Designing a minibinder against very short patch repair endonuclease

Target, very short patch repair endonuclease: MAAQEHVKKTGKPRKSAKKEKYERGTRSYIMSHIRGKDTSIEMMVRSFLFSKGLRFRKNDKRYPGHPDVVLPKYRTMVFVNGCFWHMHENCPKATRVPKSNVEFWSAKLLRNHERDVRQHAELETMGWKVIVVWECELAKKVREERLERLYHEIVGTQPA

Starting binder, 83 residues: NEKKYLARIFEEFGEELFDIADNSEEDPEAAKKDFELTAKFLEDLIEETGIKDYLKAMYGDIYDEFFDELDNIRDEFDEKLAQ

Co-folded model of the target and the binder:
């Protein structure tokens, strides 16, 4: 009879237990808990691409613009952009600006947009295909179509 | 829905505010001005849209820790510029 003495089983919790990546009270800790798990559009795109069997690097800070997804096999980078912060043209979500200090907001968002244009052009000069997926394209009723189109844009095939 | 959209904007403000602070070495006065205006716009957005309770429910204690850190960053700017 195995007595009380015991070797602990090597079994481990089935759920993720990795929570202490950053020291509490730091900016990194705070931001790691603000980045939405259920509402993250970046995670939605990455989960879809993973489900299609694609291999990629995420959040690669070695490249201009810190692309959300880098797929070396296809020489492709994907940016997942919030419509407000990146000034998505002709998008209702991009026009929600606080009424105070409109001049400052317009200038700041324009600088962000110009930086995006410059960084994407730099990546294209380096031989990368750059694809932008906008937040509004990931709304429930259009999400499936946009993600399937993203897949075909990456692998170079036409959508059916 | 609309509240989730505004929460994503809150996240983007947080990234920008901390980036301003982390990259302030070259021009602390310009960084402080940019930081204060950006923080004011976030506060105005929260008040104008009325999403404070939603954000507090979503983020719990992290909501208060975030704004406490904004105050810490203000102190850092004040210390840098007093030299």
């Amino acid at each position: 009879m195995a007595a009380q003495e015991h070797v602990k089983k090597t079994g481990k919790p089935r759920k993720s237990a990795k929570k202490e990546k950053y020291e509490r009270g730091t900016r990194s800790y705070i931001m790691s808990h603000i980045r939405g798990k259920d509402t993250s559009i970046e995670m939605m795109v990455r989960s879809f691409l993973f489900s299609k069997g694609l291999r990629f690097r995420k959040n690669d800070k070695r490249y201009p613009g810190h692309p959300d997804v880098v797929l070396p096999k296809y020489r492709t980078m994907v940016f997942v952009n919030g419509c407000f912060w990146h000034m998505h043209e002709n998008c209702p979500k991009a026009t929600r600006v606080p009424k105070s200090n409109v001049e400052f907001w317009s200038a700041k968002l324009l600088r962000n947009h110009e930086r995006d244009v410059r960084q994407h052009a730099e990546l294209e000069t380096m031989g990368w295909k750059v694809i932008v997926v906008w937040e509004c394209e990931l709304a429930k009723k259009v999400r499936e179509e946009r993600l399937e189109r993203l897949y075909h844009e990456i692998v170079g095939t036409q959508p059916a | 829905n609309e509240k989730k959209y505004l929460a994503r904007i809150f996240e983007e403000f947080g990234e920008e505010l901390f980036d301003i602070a982390d990259n302030s070495e070259e021009d602390p006065e310009a960084a402080k001005k940019d930081f204060e205006l950006t923080a004011k716009f976030l506060e105005d957005l929260i008040e104008e849209t009325g999403i404070k309770d939603y954000l507090k429910a979503m983020y719990g204690d992290i909501y208060d820790e975030f704004f406490d850190e904004l105050d810490n960053i203000r102190d850092e700017f004040d210390e840098k510029l007093a030299q």

The site includes a helical stretch of the target around R27, I30 and I34, and a region containing the aromatic residues F84, W85, F104 and W105. All structures and binding outcomes here are computed, and none has been checked by experiment. Each mutant is made from, and compared with, the template, meaning the best design so far.

1. Problem: In binder helix 1, E16 rests against target W85 and forms a salt bridge with K108. Say we engineer E16K into the binder. Gain, loss, or no real change in predicted binding? Solution: Loss. The mutant cannot be placed reliably, so its contacts are unknown. Lysine probably turns the attraction to target K108 into repulsion.

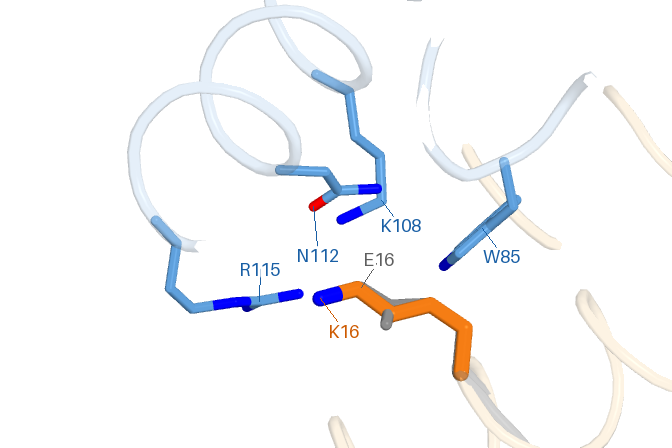
E16K overlaid on the template's pose, with the old side chain gray, the new one orange, and target W85, K108, N112 and R115 blue. In every panel, a dashed line is a polar contact in that particular model; a bond that most other predictions lack is treated as absent in the text.

2. Problem: In binder helix 2, F41 lies against target F104 and W105. Is predicted binding worse or better with F41V? Solution: Neither; about the same. Valine keeps both partners and adds target N101, while binder E48 reaches target K99. The aromatic ring appears dispensable.

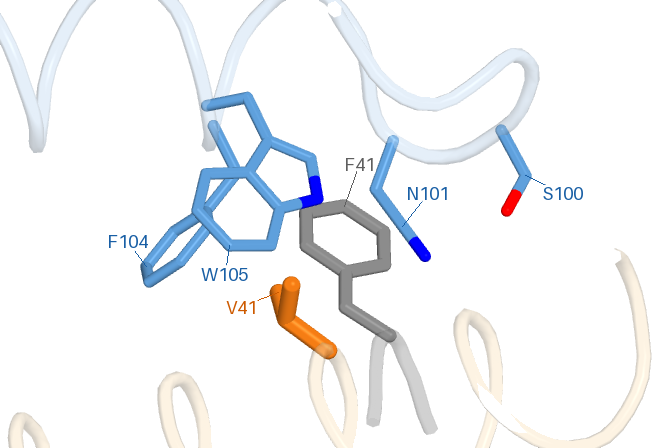
F41V beside target N101, F104 and W105.

3. Problem: In binder helix 1, R8 touches target I41. Estimate whether R8E improves, impairs, or maintains binding. Solution: It is predicted to impair binding. The glutamate sits near target E135, suggesting charge repulsion, and binder Y5 loses its packing against target K93.

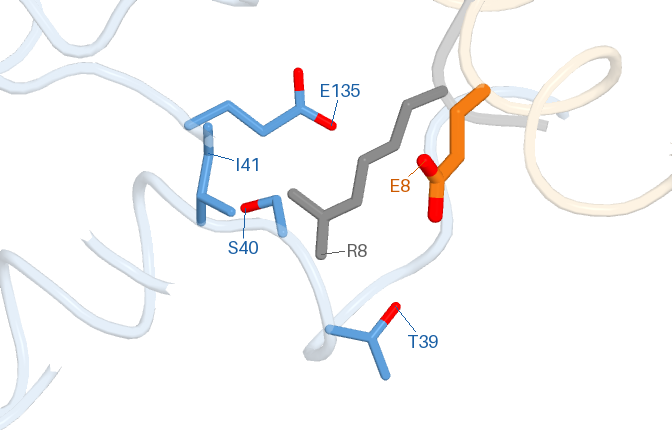
R8E with target I41 and E135.

4. Problem: In binder helix 1, E11 lies against target I34 and R35. Would you keep the E11M mutant or drop it? Solution: Keep it; predicted binding improves, and it becomes the template. Methionine retains both contacts and adds target D38, while binder R8 reaches target G82. A flexible nonpolar chain plausibly fits better beside the target's isoleucine.

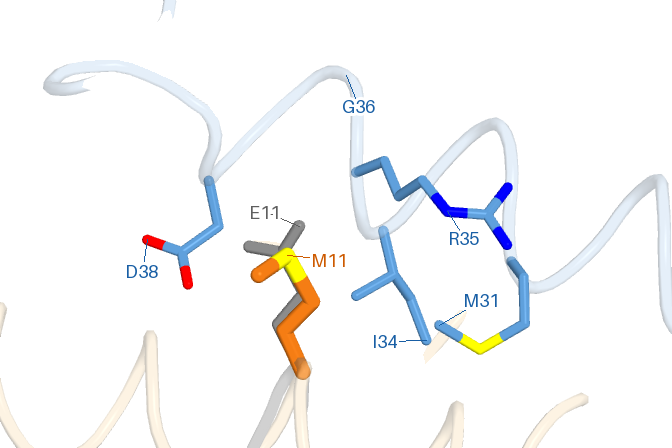
E11M among target I34, R35 and D38.

5. Problem: Binder F41 now touches target N101, F104 and W105. Say we put F41V into this template. Gain, loss, or no real change? Solution: No real change is predicted. Valine holds the same partners. Binder F13 gains contact with target F104, perhaps offsetting losses that include the salt bridge from binder D34 to target K108.

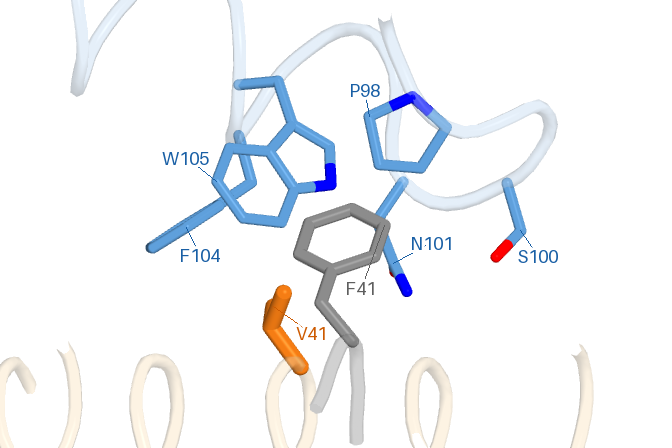
F41V with target P98, N101, F104 and W105.

6. Problem: Binder A7 grazes target D38, binder M11 touches target I34, R35 and D38, and binder F66, in helix 4, covers target I30 and I34. Is predicted binding worse or better with A7N+M11Y+F66Y? Solution: Worse. Binder N7 and Y66 keep the old partners, while Y11 trades target D38 for M31 and a hydrogen bond to R35. Hydrogen bonds to target K93 and K108 disappear elsewhere. Those losses may matter, but no single substitution can be blamed.

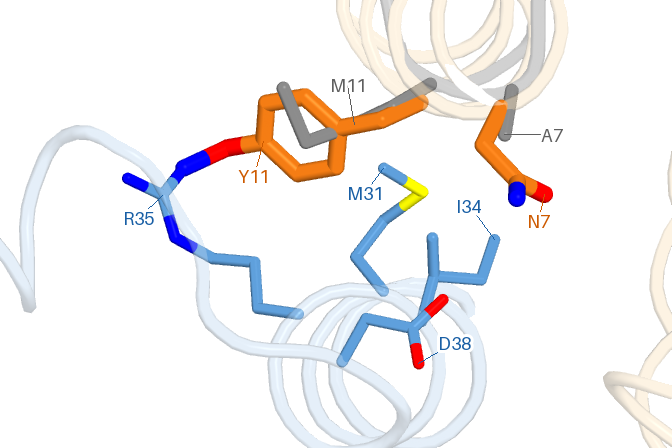
A7N+M11Y near target M31, I34, R35 and D38.

7. Problem: In binder helix 2, E29 and K40 make no lasting target contact, while D34 pairs with target K108. Estimate whether E29K+D34E+K40E improves, impairs, or maintains binding. Solution: Predicted binding improves, and this becomes the template. Binder E34 bridges to target K108 and R111 and touches F104; binder E40 brushes target N101, and binder K29 stays free. Binder F41 exchanges target N101 and F104 for F84. Glutamate's longer reach at position 34 may help, though the substitutions are not tested separately.

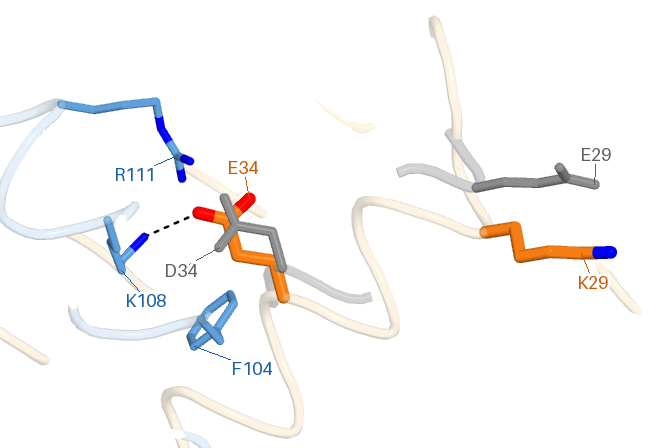
E29K+D34E with target F104, K108 and R111.

8. Problem: In binder helix 4, E65 forms a salt bridge with target R24 and touches I30. Would you keep E65M or drop it? Solution: Either way; predicted binding hardly shifts, so the template stays. Methionine lies against target R24, Y29 and I30, and this packing may compensate for the lost charge pair.

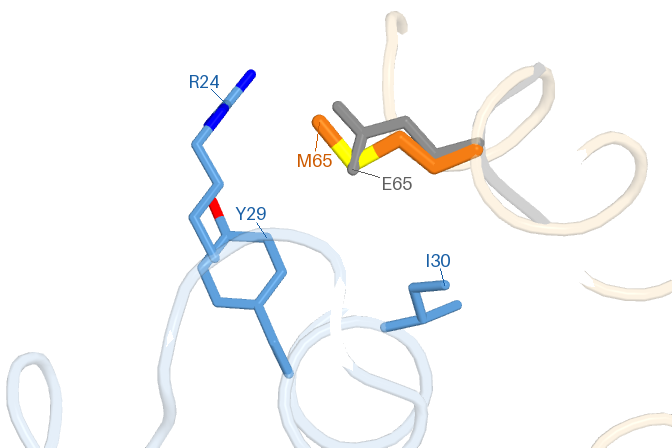
E65M beside target R24, Y29 and I30.

9. Problem: In binder helix 4, I73 rests against target R27. Say we engineer in I73W. Gain, loss, or no real change? Solution: A large predicted loss. Tryptophan still touches target R27, but binder E76 loses its salt bridge to that arginine, and binder F18 loses target I30. The bulky ring probably disturbs a closely fitted patch.

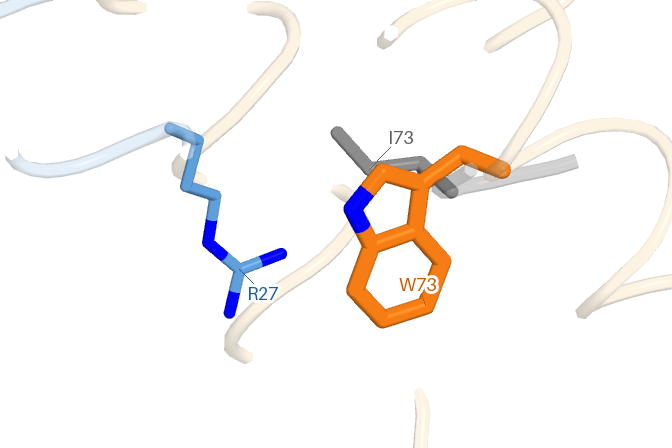
I73W next to target R27.

10. Problem: Binder F18, in helix 1, covers target R27, I30 and M31. Binder E34 engages target F104, K108 and R111, and binder L37 touches target N101 and F104. Is predicted binding worse or better with F18A+E34Q+L37E? Solution: Far worse. Alanine keeps only target M31, glutamine has no stable partner, and glutamate merely grazes target F104. Losing nonpolar packing and salt bridges together is the likely cause, with each substitution's share unknown.

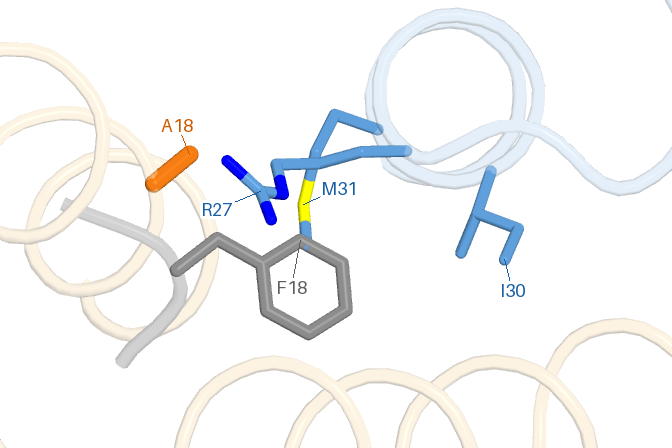
F18A with target R27, I30 and M31.

11. Problem: Binder E65 still pairs with target R24 and touches I30. Estimate whether E65F improves, impairs, or maintains binding. Solution: It is expected to maintain binding. Like methionine, phenylalanine meets target R24, Y29 and I30, apparently an even trade for the salt bridge.

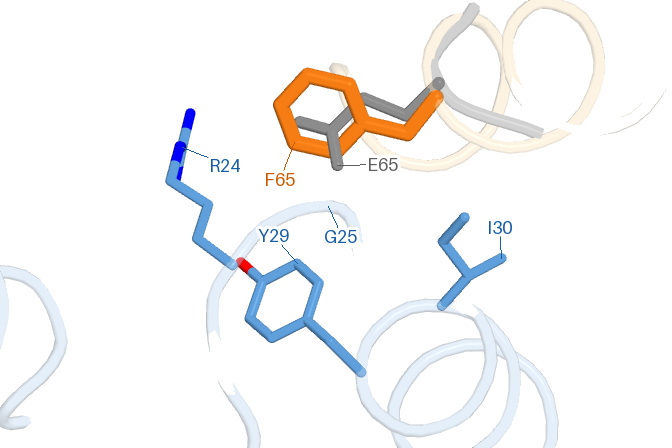
E65F near target R24, Y29 and I30.

12. Problem: E65L places leucine at the same binder position, where glutamate meets target R24 and I30. Would you keep it or drop it? Solution: Either way; modelled binding is about level, and the template stays. Leucine touches target Y29 and I30, and binder I62 gains target I30. Contact with target R24 seems optional.

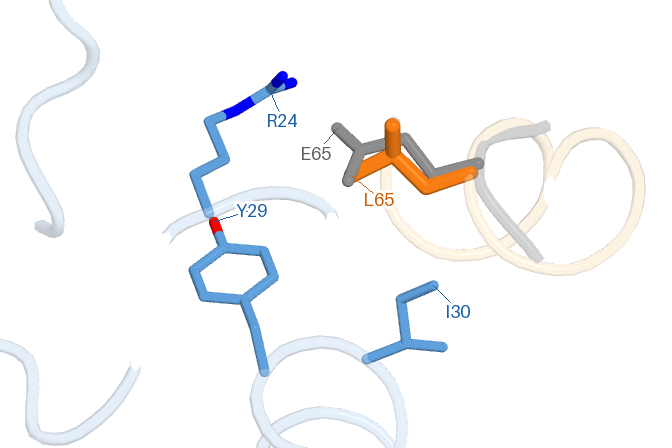
E65L with target R24, Y29 and I30.

13. Problem: In binder helix 1, E15 lies against target M31 and R35, forming a salt bridge with the latter. Say we introduce E15D. Gain, loss, or no real change? Solution: No real change is predicted. Aspartate gives up packing against target R35 but keeps the salt bridge and the M31 contact, so charge may matter more than length.

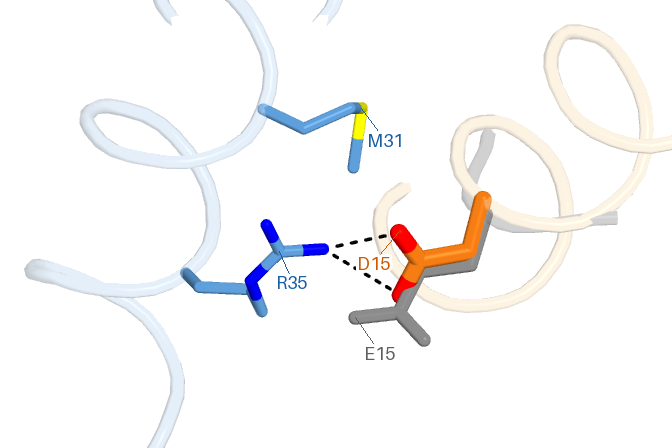
E15D beside target M31 and R35.

14. Problem: Binder R8 now touches target I41 and G82, with a salt bridge to E42 and a backbone hydrogen bond to D38. Is predicted binding worse or better with R8E on this template? Solution: Worse. Glutamate loses those contacts and sits near target E42, while binder M11 loses target D38. As in mutant 3, an acid facing an acid probably causes repulsion.

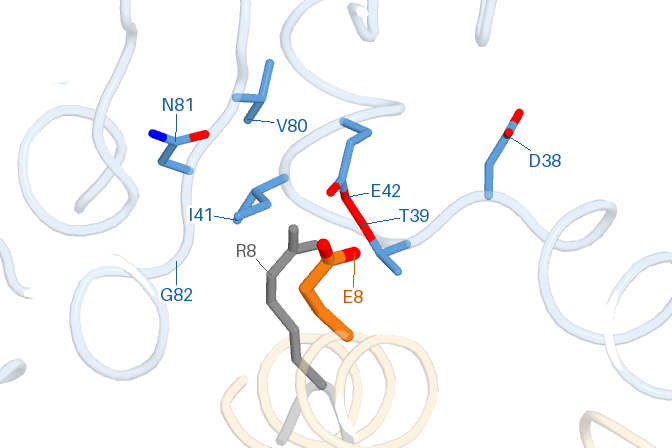
R8E among target D38, I41, E42 and G82.

15. Problem: In binder helix 4, E76 forms a salt bridge with target R27. Estimate whether E76D improves, impairs, or maintains binding. Solution: Predicted binding is maintained. The shorter acid only skims target R27, which binder D22 and E69 may already satisfy. Losing this bridge alone therefore seems unlikely to explain mutant 9.

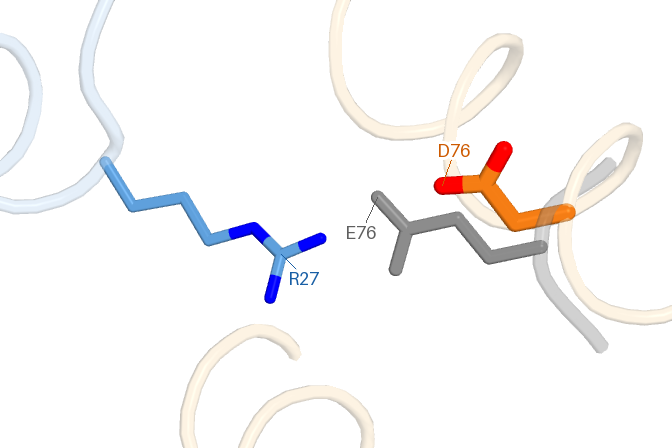
E76D near target R27.

16. Problem: In binder helix 3, Y59 lies against target I34 and K37. Would you keep Y59A or drop it? Solution: Drop it; predicted binding suffers. Alanine makes no lasting contact, binder M58 loses target K37, and binder M11 loses target D38. The ring probably both covers the target and supports neighbouring side chains.

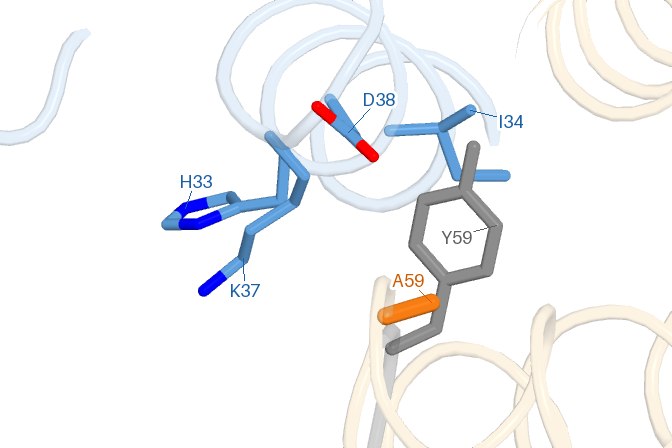
Y59A with target I34, K37 and D38.

17. Problem: Binder F41 now touches target F84, P98 and W105. Say we engineer F41V into this template. Gain, loss, or no real change? Solution: A predicted gain, making this the template. Valine keeps target P98 and W105, while binder E40 and D44 gain hydrogen bonds to target N101 and S100, respectively. The smaller side chain may let helix 2 settle against this loop. Mutants 2 and 5 lack binder E40, which could explain the difference.

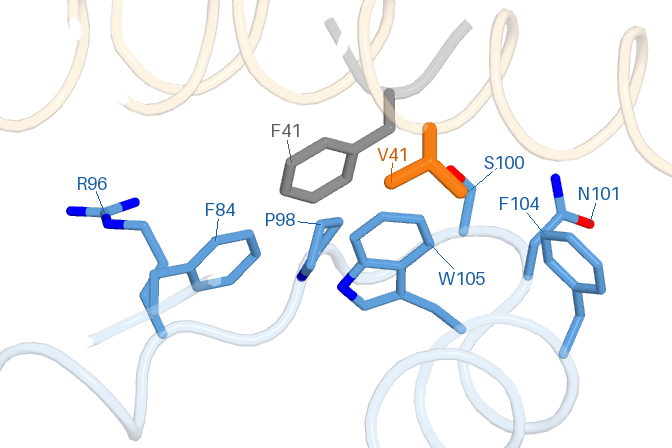
F41V among target F84, P98, S100, N101 and W105.

18. Problem: Along helix 2, binder L37 touches target N101 and F104, binder V41 meets target P98 and W105, and binder E48 meets target K99. Is predicted binding worse or better with L37T+V41D+E48Q? Solution: Far worse. Threonine has no stable partner, aspartate shifts to target F104, and glutamine only brushes target N101. Binder E2 and Y5 also lose target R96 and K93, respectively. A charge in a nonpolar patch and lost leucine packing are plausible causes, but their effects cannot be separated.

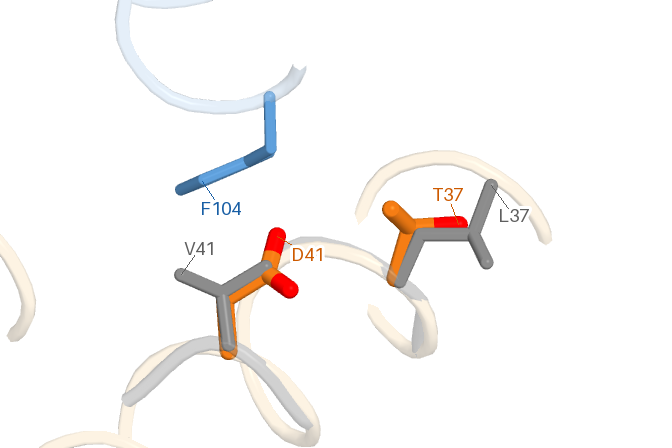
L37T+V41D near target F104, with the template overlaid on the mutant's pose.

The best design is mutant 17, which carries E11M+E29K+D34E+K40E+F41V. It is predicted to bind far better than the starting binder, and its interface is modelled with confidence.

Final binder: NEKKYLARIFMEFGEELFDIADNSEEDPKAAKKEFELTAEVLEDLIEETGIKDYLKAMYGDIYDEFFDELDNIRDEFDEKLAQ

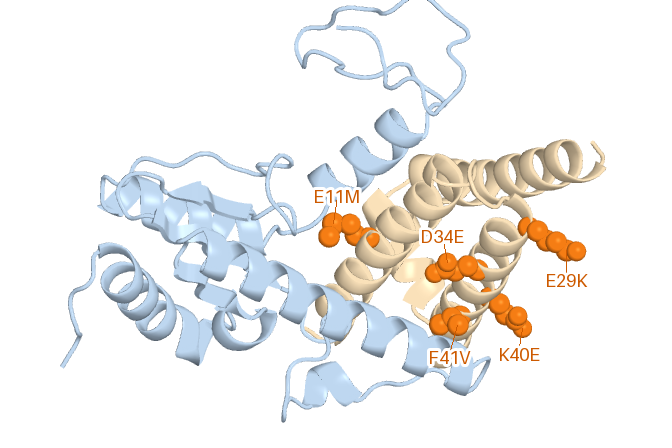
The final complex, with the target pale blue, the binder pale orange, and side chains that differ from the start as orange spheres.

The predictions favor nonpolar cover over target I30, M31 and I34, supplied by binder M11, F18, Y59, I62 and F66. Single substitutions support methionine over glutamate at 11 and tyrosine over alanine at 59. Against the target's aromatic region, they favor a design with binder Y5, F13 and L37, plus a compact valine at 41, whose advantage appears only once E29K+D34E+K40E is present.

They also favor complementary charges: acids at binder 16 and 34 facing target K108, an acid at 15 facing target R35, acids around target R27, and arginine at 8 facing target E42. Binder position 65 accepts glutamate, methionine, phenylalanine or leucine, and positions 15 and 76 accept either acid. The predictions disfavor reversing the charge at binder 8 or 16, placing tryptophan at 73, and combinations that strip nonpolar side chains from 18, 37 and 41.